# Minibinder mutations against a Granulicatella PRD domain-containing protein

Target, a PRD domain-containing protein from Granulicatella: MLEEKLDVLVVADVIDEDTKKYILKASDFFRNEMKINDDTKVEVFLIHLAMAESRRRKNEVLDAKMEEIIRNEVNNHHNFAECKEFWSRLSNYIGEEVYSENELEFIYLHLLNLLEGDKDVS

Starting minibinder: NPLEGLSPMRRLIVLSDDVFKQYLEVINIIIGLQKEYARTGDMKVKRQIEENLVELQELVKKLDRVRAGQ

Computed backbone of the complex, before any changes:
């Protein structure tokens, strides 16, 4: 399912094969993470990560700049420390690529949304 | 307005999710057309695939603009 969608992104030249492999490896990490059970939100996060990795591989700069009010909201979020720890574990698993500060801020935003959604399920 | 009352962070997430839904719809269309093309070899279907790949690229650009608050 995910691999088939990533294949479409490769055909569309949105990502390359190495980025696809990177994302499939990240997907494996989420399969083993027992507190995350929303496949749609995981897929959203993985596509955002795919675009960030594609830009990194192409030496492209993300021109988007997170608004200060949004950055402050993320940084002050009660789950932000957990978000950074999760990213540390995930990035160690997939091969610790160095992303720009702008990329990381949006990665944290989407990861925070993913982690928060699982806790809201009743 | 469904965005009213949401924090700036939540507003960005909702707008991003809306674009992402469109993106997933286009991907699913492409997957279905690829299966049809494999079955039939119909060049009209191949052209539809190519058109939807262009749409997918435009949705990727739109997603980046939403992230930038544009």
């Amino acid at each position: 399912m995910l691999e088939e969608k990533l294949d479409v992104l490769v055909v569309a030249d949105v990502i390359d094969e190495d980025t696809k492999k990177y994302i499939l490896k990240a997907s494996d990490f989420f399969r083993n993470e027992m507190k995350i059970n929303d496949d749609t939100k995981v897929e959203v996060f993985l596509i955002h990560l795919a675009m960030a990795e594609s830009r990194r591989r192409k030496n492209e700069v993300l021109d988007a700049k997170m608004e200060e009010i949004i950055r402050n909201e993320v940084n002050n979020h009660h789950n932000f420390a957990e978000c950074k720890e999760f990213w540390s574990r995930l990035s160690n698993y997939i091969g610790e690529e160095v992303y720009s500060e702008n990329e990381l801020e949006f990665i944290y935003l989407h990861l925070l949304n993913l982690l928060e959604g699982d806790k809201d399920v009743s | 307005n469904p965005l009213e009352g949401l924090s700036p962070m939540r507003r960005l997430i909702v707008l991003s999710d809306d674009v992402f839904k469109q993106y997933l719809e286009v991907i699913n269309i492409i997957i279905g057309l690829q299966k049809e093309y494999a079955r039939t070899g119909d060049m009209k279907v191949k052209r539809q695939i190519e058109e939807n790949l262009v749409e997918l690229q435009e949705l990727v650009k739109k997603l980046d603009r939403v992230r930038a608050g544009q």

All structures and changes in binding described here are predicted, not measured.

## p.Arg67Tyr

Is the binder mutation p.Arg67Tyr deleterious to binding?

Prediction: No, it is advantageous, and this mutant becomes the current lead. In binder helix 2, arginine rests on target Phe106 but lies near the similarly charged Arg55. Tyrosine keeps the Phe106 contact, adding packing and hydrogen bonds with target His48 and His110. Nearby contacts also shift, so the gain may reflect relief from an ill-suited arginine more than any one new bond.

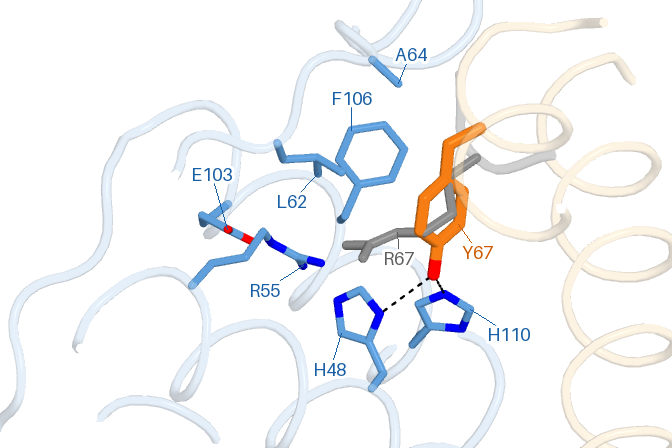
p.Arg67Tyr near target His48, Arg55, Phe106 and His110, with the old side chain gray, the new one orange and target residues blue. Throughout, dashed lines are the polar contacts of just the one model drawn; the discussion ignores those that don't recur across predictions.

## p.Leu53Ile

Which binds more strongly, p.Leu53Ile or the current lead?

Prediction: Neither; they look equivalent, so leucine stays. Both isomers pack against target Ala12 from helix 2, suggesting that the branch point matters little.

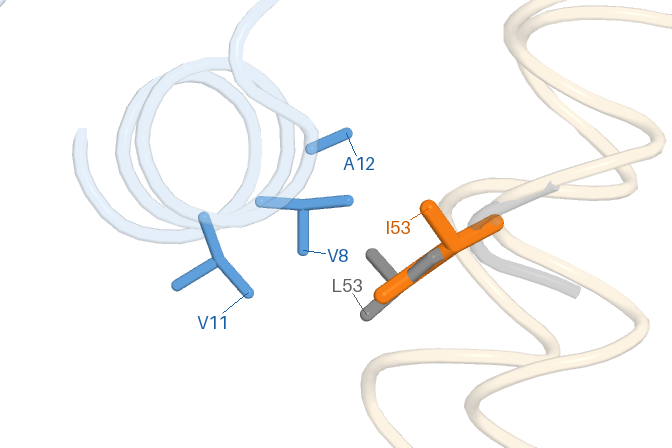
p.Leu53Ile beside target Val8, Val11 and Ala12.

## p.Asp17Ala

Does p.Asp17Ala make a better or a worse binder?

Prediction: Neither; it stays comparable, and aspartate remains. Alanine removes a hydrogen bond from helix 1 to target Asn113 and makes no lasting contact itself, so that bond seems dispensable.

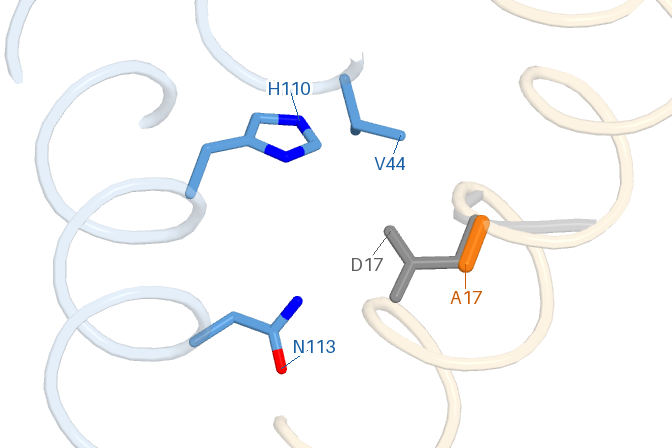
p.Asp17Ala with target Val44, His110 and Asn113.

## p.Ser7Thr

Is p.Ser7Thr deleterious to binding?

Prediction: No, it is neutral, and serine is kept. Either hydroxyl at this binder loop position hydrogen-bonds to target Glu73. Threonine also packs against that residue, without evident benefit.

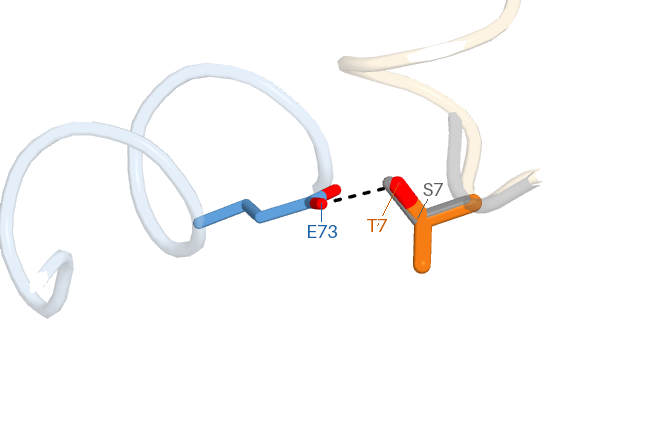
p.Ser7Thr beside target Glu73.

## p.Phe20Val

How does p.Phe20Val rank against the current lead?

Prediction: The mutant appears stronger and becomes the current lead. From helix 1, phenylalanine touches target Val44, Ile47, His48, Met51 and His110. Valine keeps only the first three, while binder Asp17 gains packing against target Val44 and a hydrogen bond to His48. A smaller aliphatic group may let the helix settle more comfortably than the ring does.

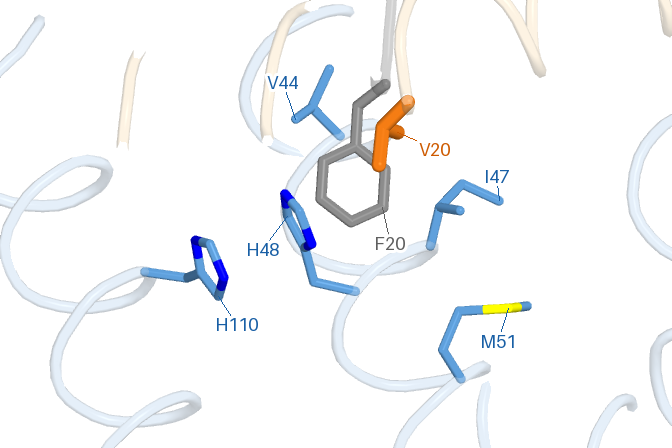
p.Phe20Val among target Val44, Ile47, His48, Met51 and His110.

## p.Tyr23Met/p.Asp64Val

Could you assess whether p.Tyr23Met/p.Asp64Val makes a better or a worse binder?

Prediction: A better binder, and both mutations join the current lead. In helix 1, methionine preserves tyrosine's contacts with target Ile47 and Met51, and neighboring binder Leu24 now meets target Glu43 and Ile47. In helix 2, valine trades aspartate's salt bridge to target Arg55 for packing against Leu62 and Asp63. Better nonpolar fit is plausible, but neither mutation can be credited alone.

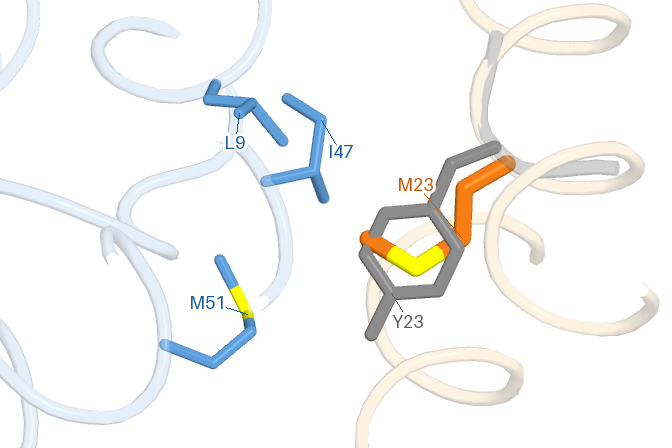
p.Tyr23Met with target Leu9, Ile47 and Met51.

## p.Ile31Trp

Does p.Ile31Trp harm binding?

Prediction: No, it is neutral, and isoleucine stays. Isoleucine in helix 1 touches target Glu4, Lys5 and Val8. The bulkier tryptophan reaches only Glu4, which loses its salt bridge to binder Lys35. These losses carry no apparent cost.

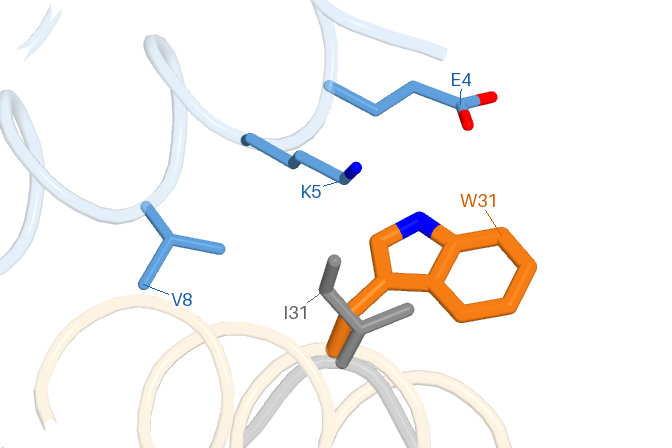
p.Ile31Trp near target Glu4, Lys5 and Val8.

## p.Leu24Arg

Which binds more strongly, p.Leu24Arg or the current lead?

Prediction: They look equivalent, so leucine remains. In helix 1, leucine lies against target Glu43 and Ile47. Arginine keeps the Ile47 contact and forms a salt bridge with Glu43, but repulsion from target Lys5 may offset that attraction.

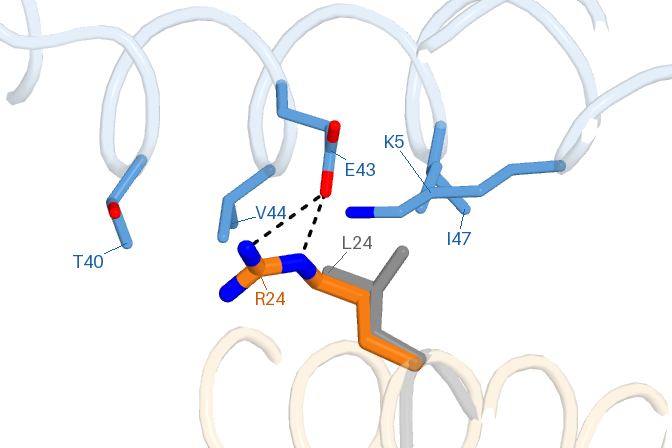
p.Leu24Arg among target Lys5, Glu43 and Ile47.

## p.Ile13Val

Is the binder better or worse with p.Ile13Val?

Prediction: Neither; it is comparable, and isoleucine is retained. Though one carbon smaller, valine still reaches target Leu109 and Asn113 from helix 1, which probably suffices.

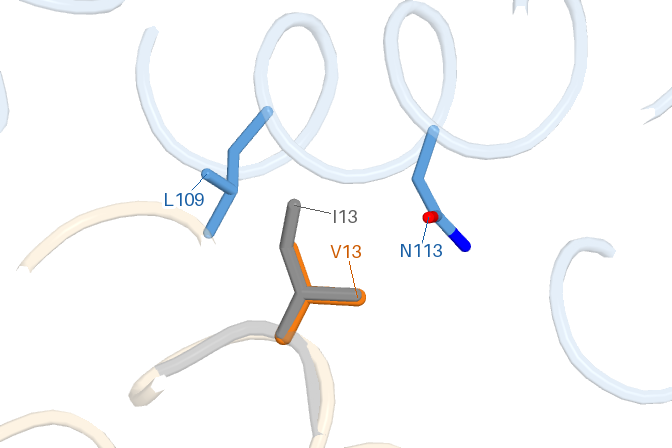
p.Ile13Val beside target Leu109 and Asn113.

## p.Leu12Lys

Is p.Leu12Lys deleterious to binding?

Prediction: No, it is neutral, and the current lead stands. Both side chains contact target Ile70 and Leu109 from helix 1. Lysine's hydrocarbon stem can presumably substitute for leucine here.

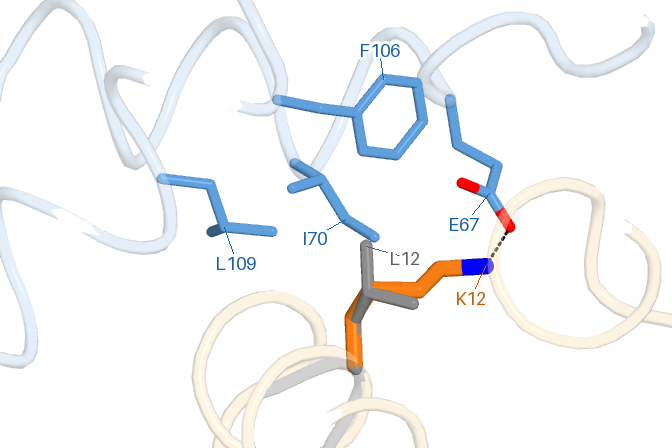
p.Leu12Lys near target Ile70 and Leu109.

## p.Tyr67Lys

How does p.Tyr67Lys rank against the current lead?

Prediction: They look equivalent, and tyrosine stays. Lysine retains target Phe106 but loses Leu62 and the hydrogen bonds to His48 and His110, and it puts positive charge near Arg55 again. The contacts do not explain this tolerance, though the binder has changed elsewhere since the comparison with arginine.

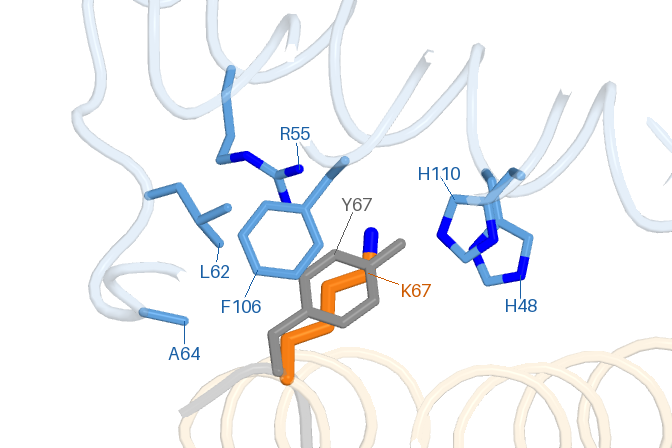
p.Tyr67Lys with target His48, Arg55, Phe106 and His110.

## p.Tyr67Glu

Does p.Tyr67Glu make a better or a worse binder?

Prediction: Neither; it stays comparable and is not adopted. Glutamate preserves packing against target Phe106 and a hydrogen bond to His110, but loses His48 and Leu62. Negative charge seems to offer no advantage here.

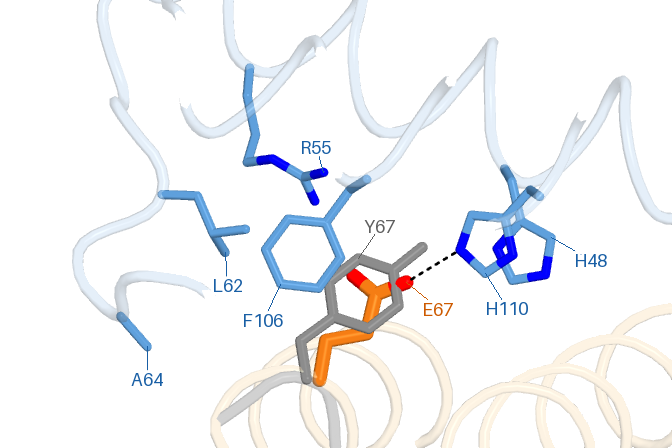
p.Tyr67Glu among target His48, Leu62, Phe106 and His110.

## p.Arg10Gln

Does p.Arg10Gln impair binding?

Prediction: No, it is neutral, and arginine remains. Uncharged glutamine gives up the salt bridge from helix 1 to target Glu116 and finds no stable partner. Binder Met9 meanwhile exchanges target Ile70 for His77 and Leu112, which might compensate.

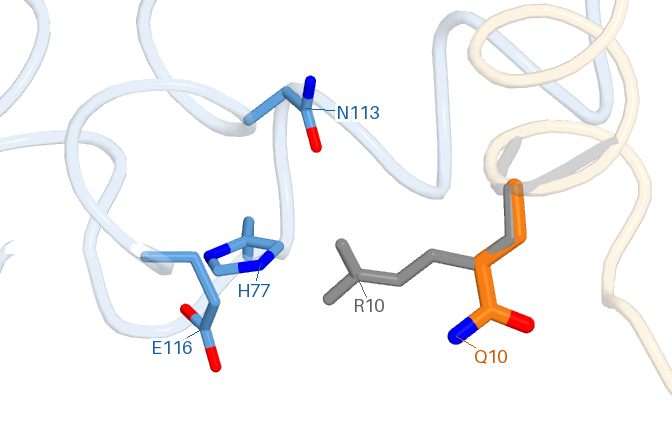
p.Arg10Gln near target His77, Asn113 and Glu116.

## p.Val64Ile

Which binds more strongly, p.Val64Ile or the current lead?

Prediction: Neither, so valine is kept. Valine touches target Leu62 and Asp63, whereas isoleucine touches only Leu62. The extra carbon apparently adds nothing against this target loop.

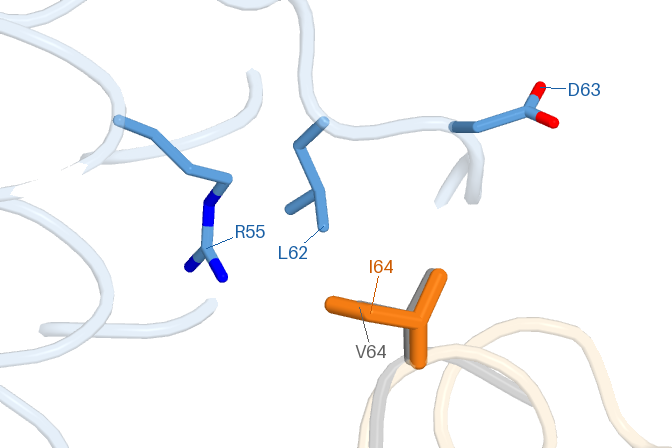
p.Val64Ile beside target Arg55, Leu62 and Asp63.

## p.Val20Ile

Could you assess whether p.Val20Ile improves or worsens the binder?

Prediction: It stays comparable, and valine remains. Both residues meet target Val44, Ile47 and His48, consistent with a site that suits branched aliphatic groups better than phenylalanine.

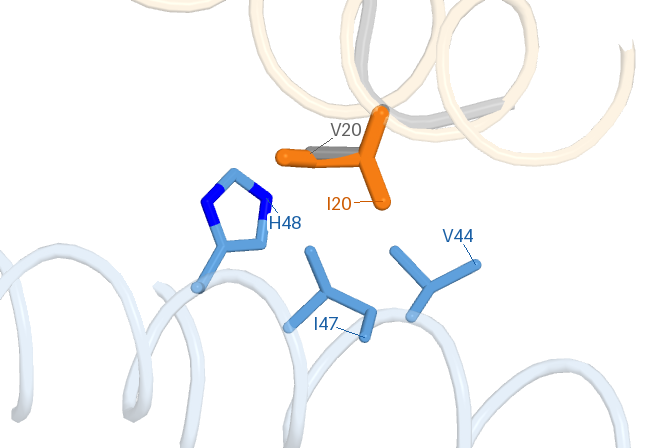
p.Val20Ile with target Val44, Ile47 and His48.

## p.Tyr67Gln

Is p.Tyr67Gln deleterious to binding?

Prediction: No, it is neutral, and tyrosine is retained. Of tyrosine's target partners, glutamine keeps only Phe106. As with lysine, the hydrogen bonds to target His48 and His110 appear unnecessary in this background.

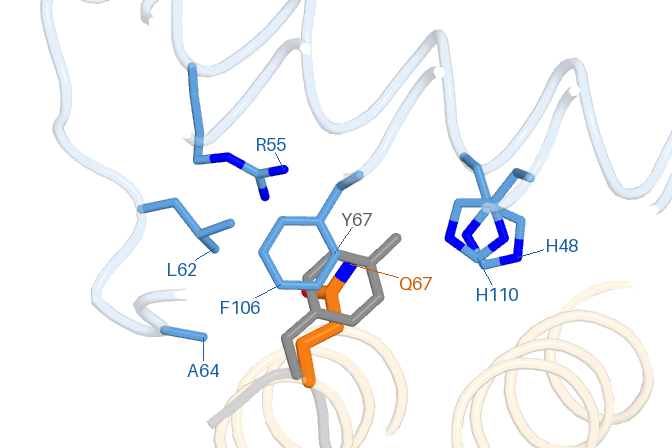
p.Tyr67Gln near target His48, Phe106 and His110.

## p.Ile27Gln

How does p.Ile27Gln rank against the current lead?

Prediction: They look equivalent, so isoleucine stays. Glutamine maintains helix 1 packing against target Lys5, Val8 and Leu9 and adds a hydrogen bond to the Lys5 backbone. That bond may merely repay the cost of taking an amide out of water.

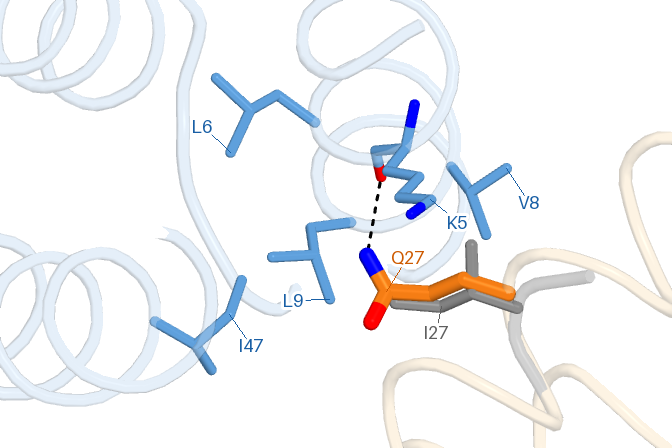
p.Ile27Gln among target Lys5, Val8 and Leu9.

## p.Lys21Thr

Is the binder better or worse with p.Lys21Thr?

Prediction: Neither; it is comparable, and lysine remains. Lysine in helix 1 leans on target Val44, which the shorter threonine only grazes, suggesting that this contact contributes little.

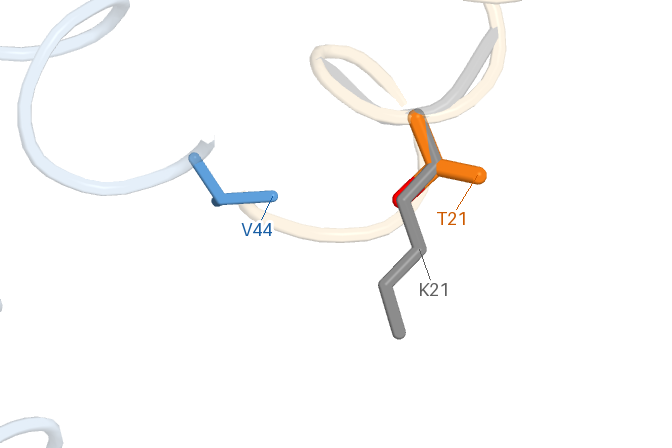
p.Lys21Thr beside target Val44.

## Which design ranks best overall?

The best is p.Phe20Val/p.Tyr23Met/p.Asp64Val/p.Arg67Tyr. It is predicted to bind far better than the starting design, and its interface is modelled with confidence.

Final sequence: NPLEGLSPMRRLIVLSDDVVKQMLEVINIIIGLQKEYARTGDMKVKRQIEENLVELQELVKKLVRVYAGQ

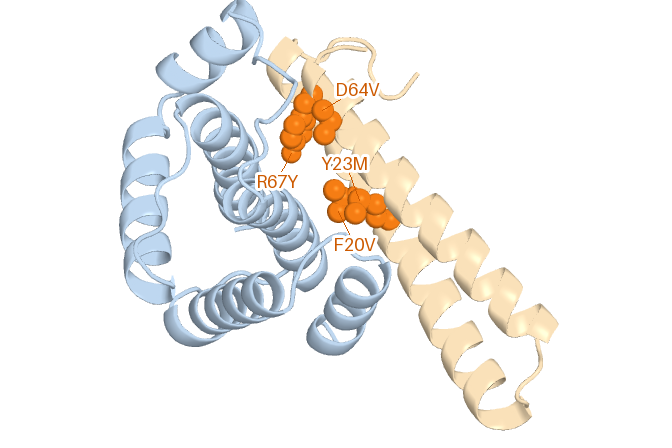
The final complex, with the target pale blue, the binder pale orange and the side chains that differ from the start as orange spheres.

## What does this target want from a binder?

The predictions favor a largely nonpolar face spread over two helices. On binder helix 1, Pro8, Met9, Leu12 and Ile13 cover the patch around target Ile70 and Leu109. Binder Val20, Met23 and Leu24 gather around target Ile47, and binder Ile27, Ile30 and Ile31 around target Val8. Helix 2 adds Leu53, Leu56 and Val60, which meet the target between Leu9 and Val14.

The gains center on four binder positions. At 20, valine or isoleucine is favored. Flexible methionine at 23 and valine at 64 are favored as a pair, with isoleucine serving equally at 64. At 67, tyrosine outranks arginine, yet lysine, glutamate and glutamine match it in the final background. All reach target Phe106, so a ring does not appear essential.

The residues to avoid, according to the predictions, are phenylalanine at 20, arginine at 67 and the combination of Tyr23 with Asp64. Long polar side chains that preserve packing are individually tolerated at 12, 24 and 27, but an added salt bridge at 24 or hydrogen bond at 27 brings no predicted gain.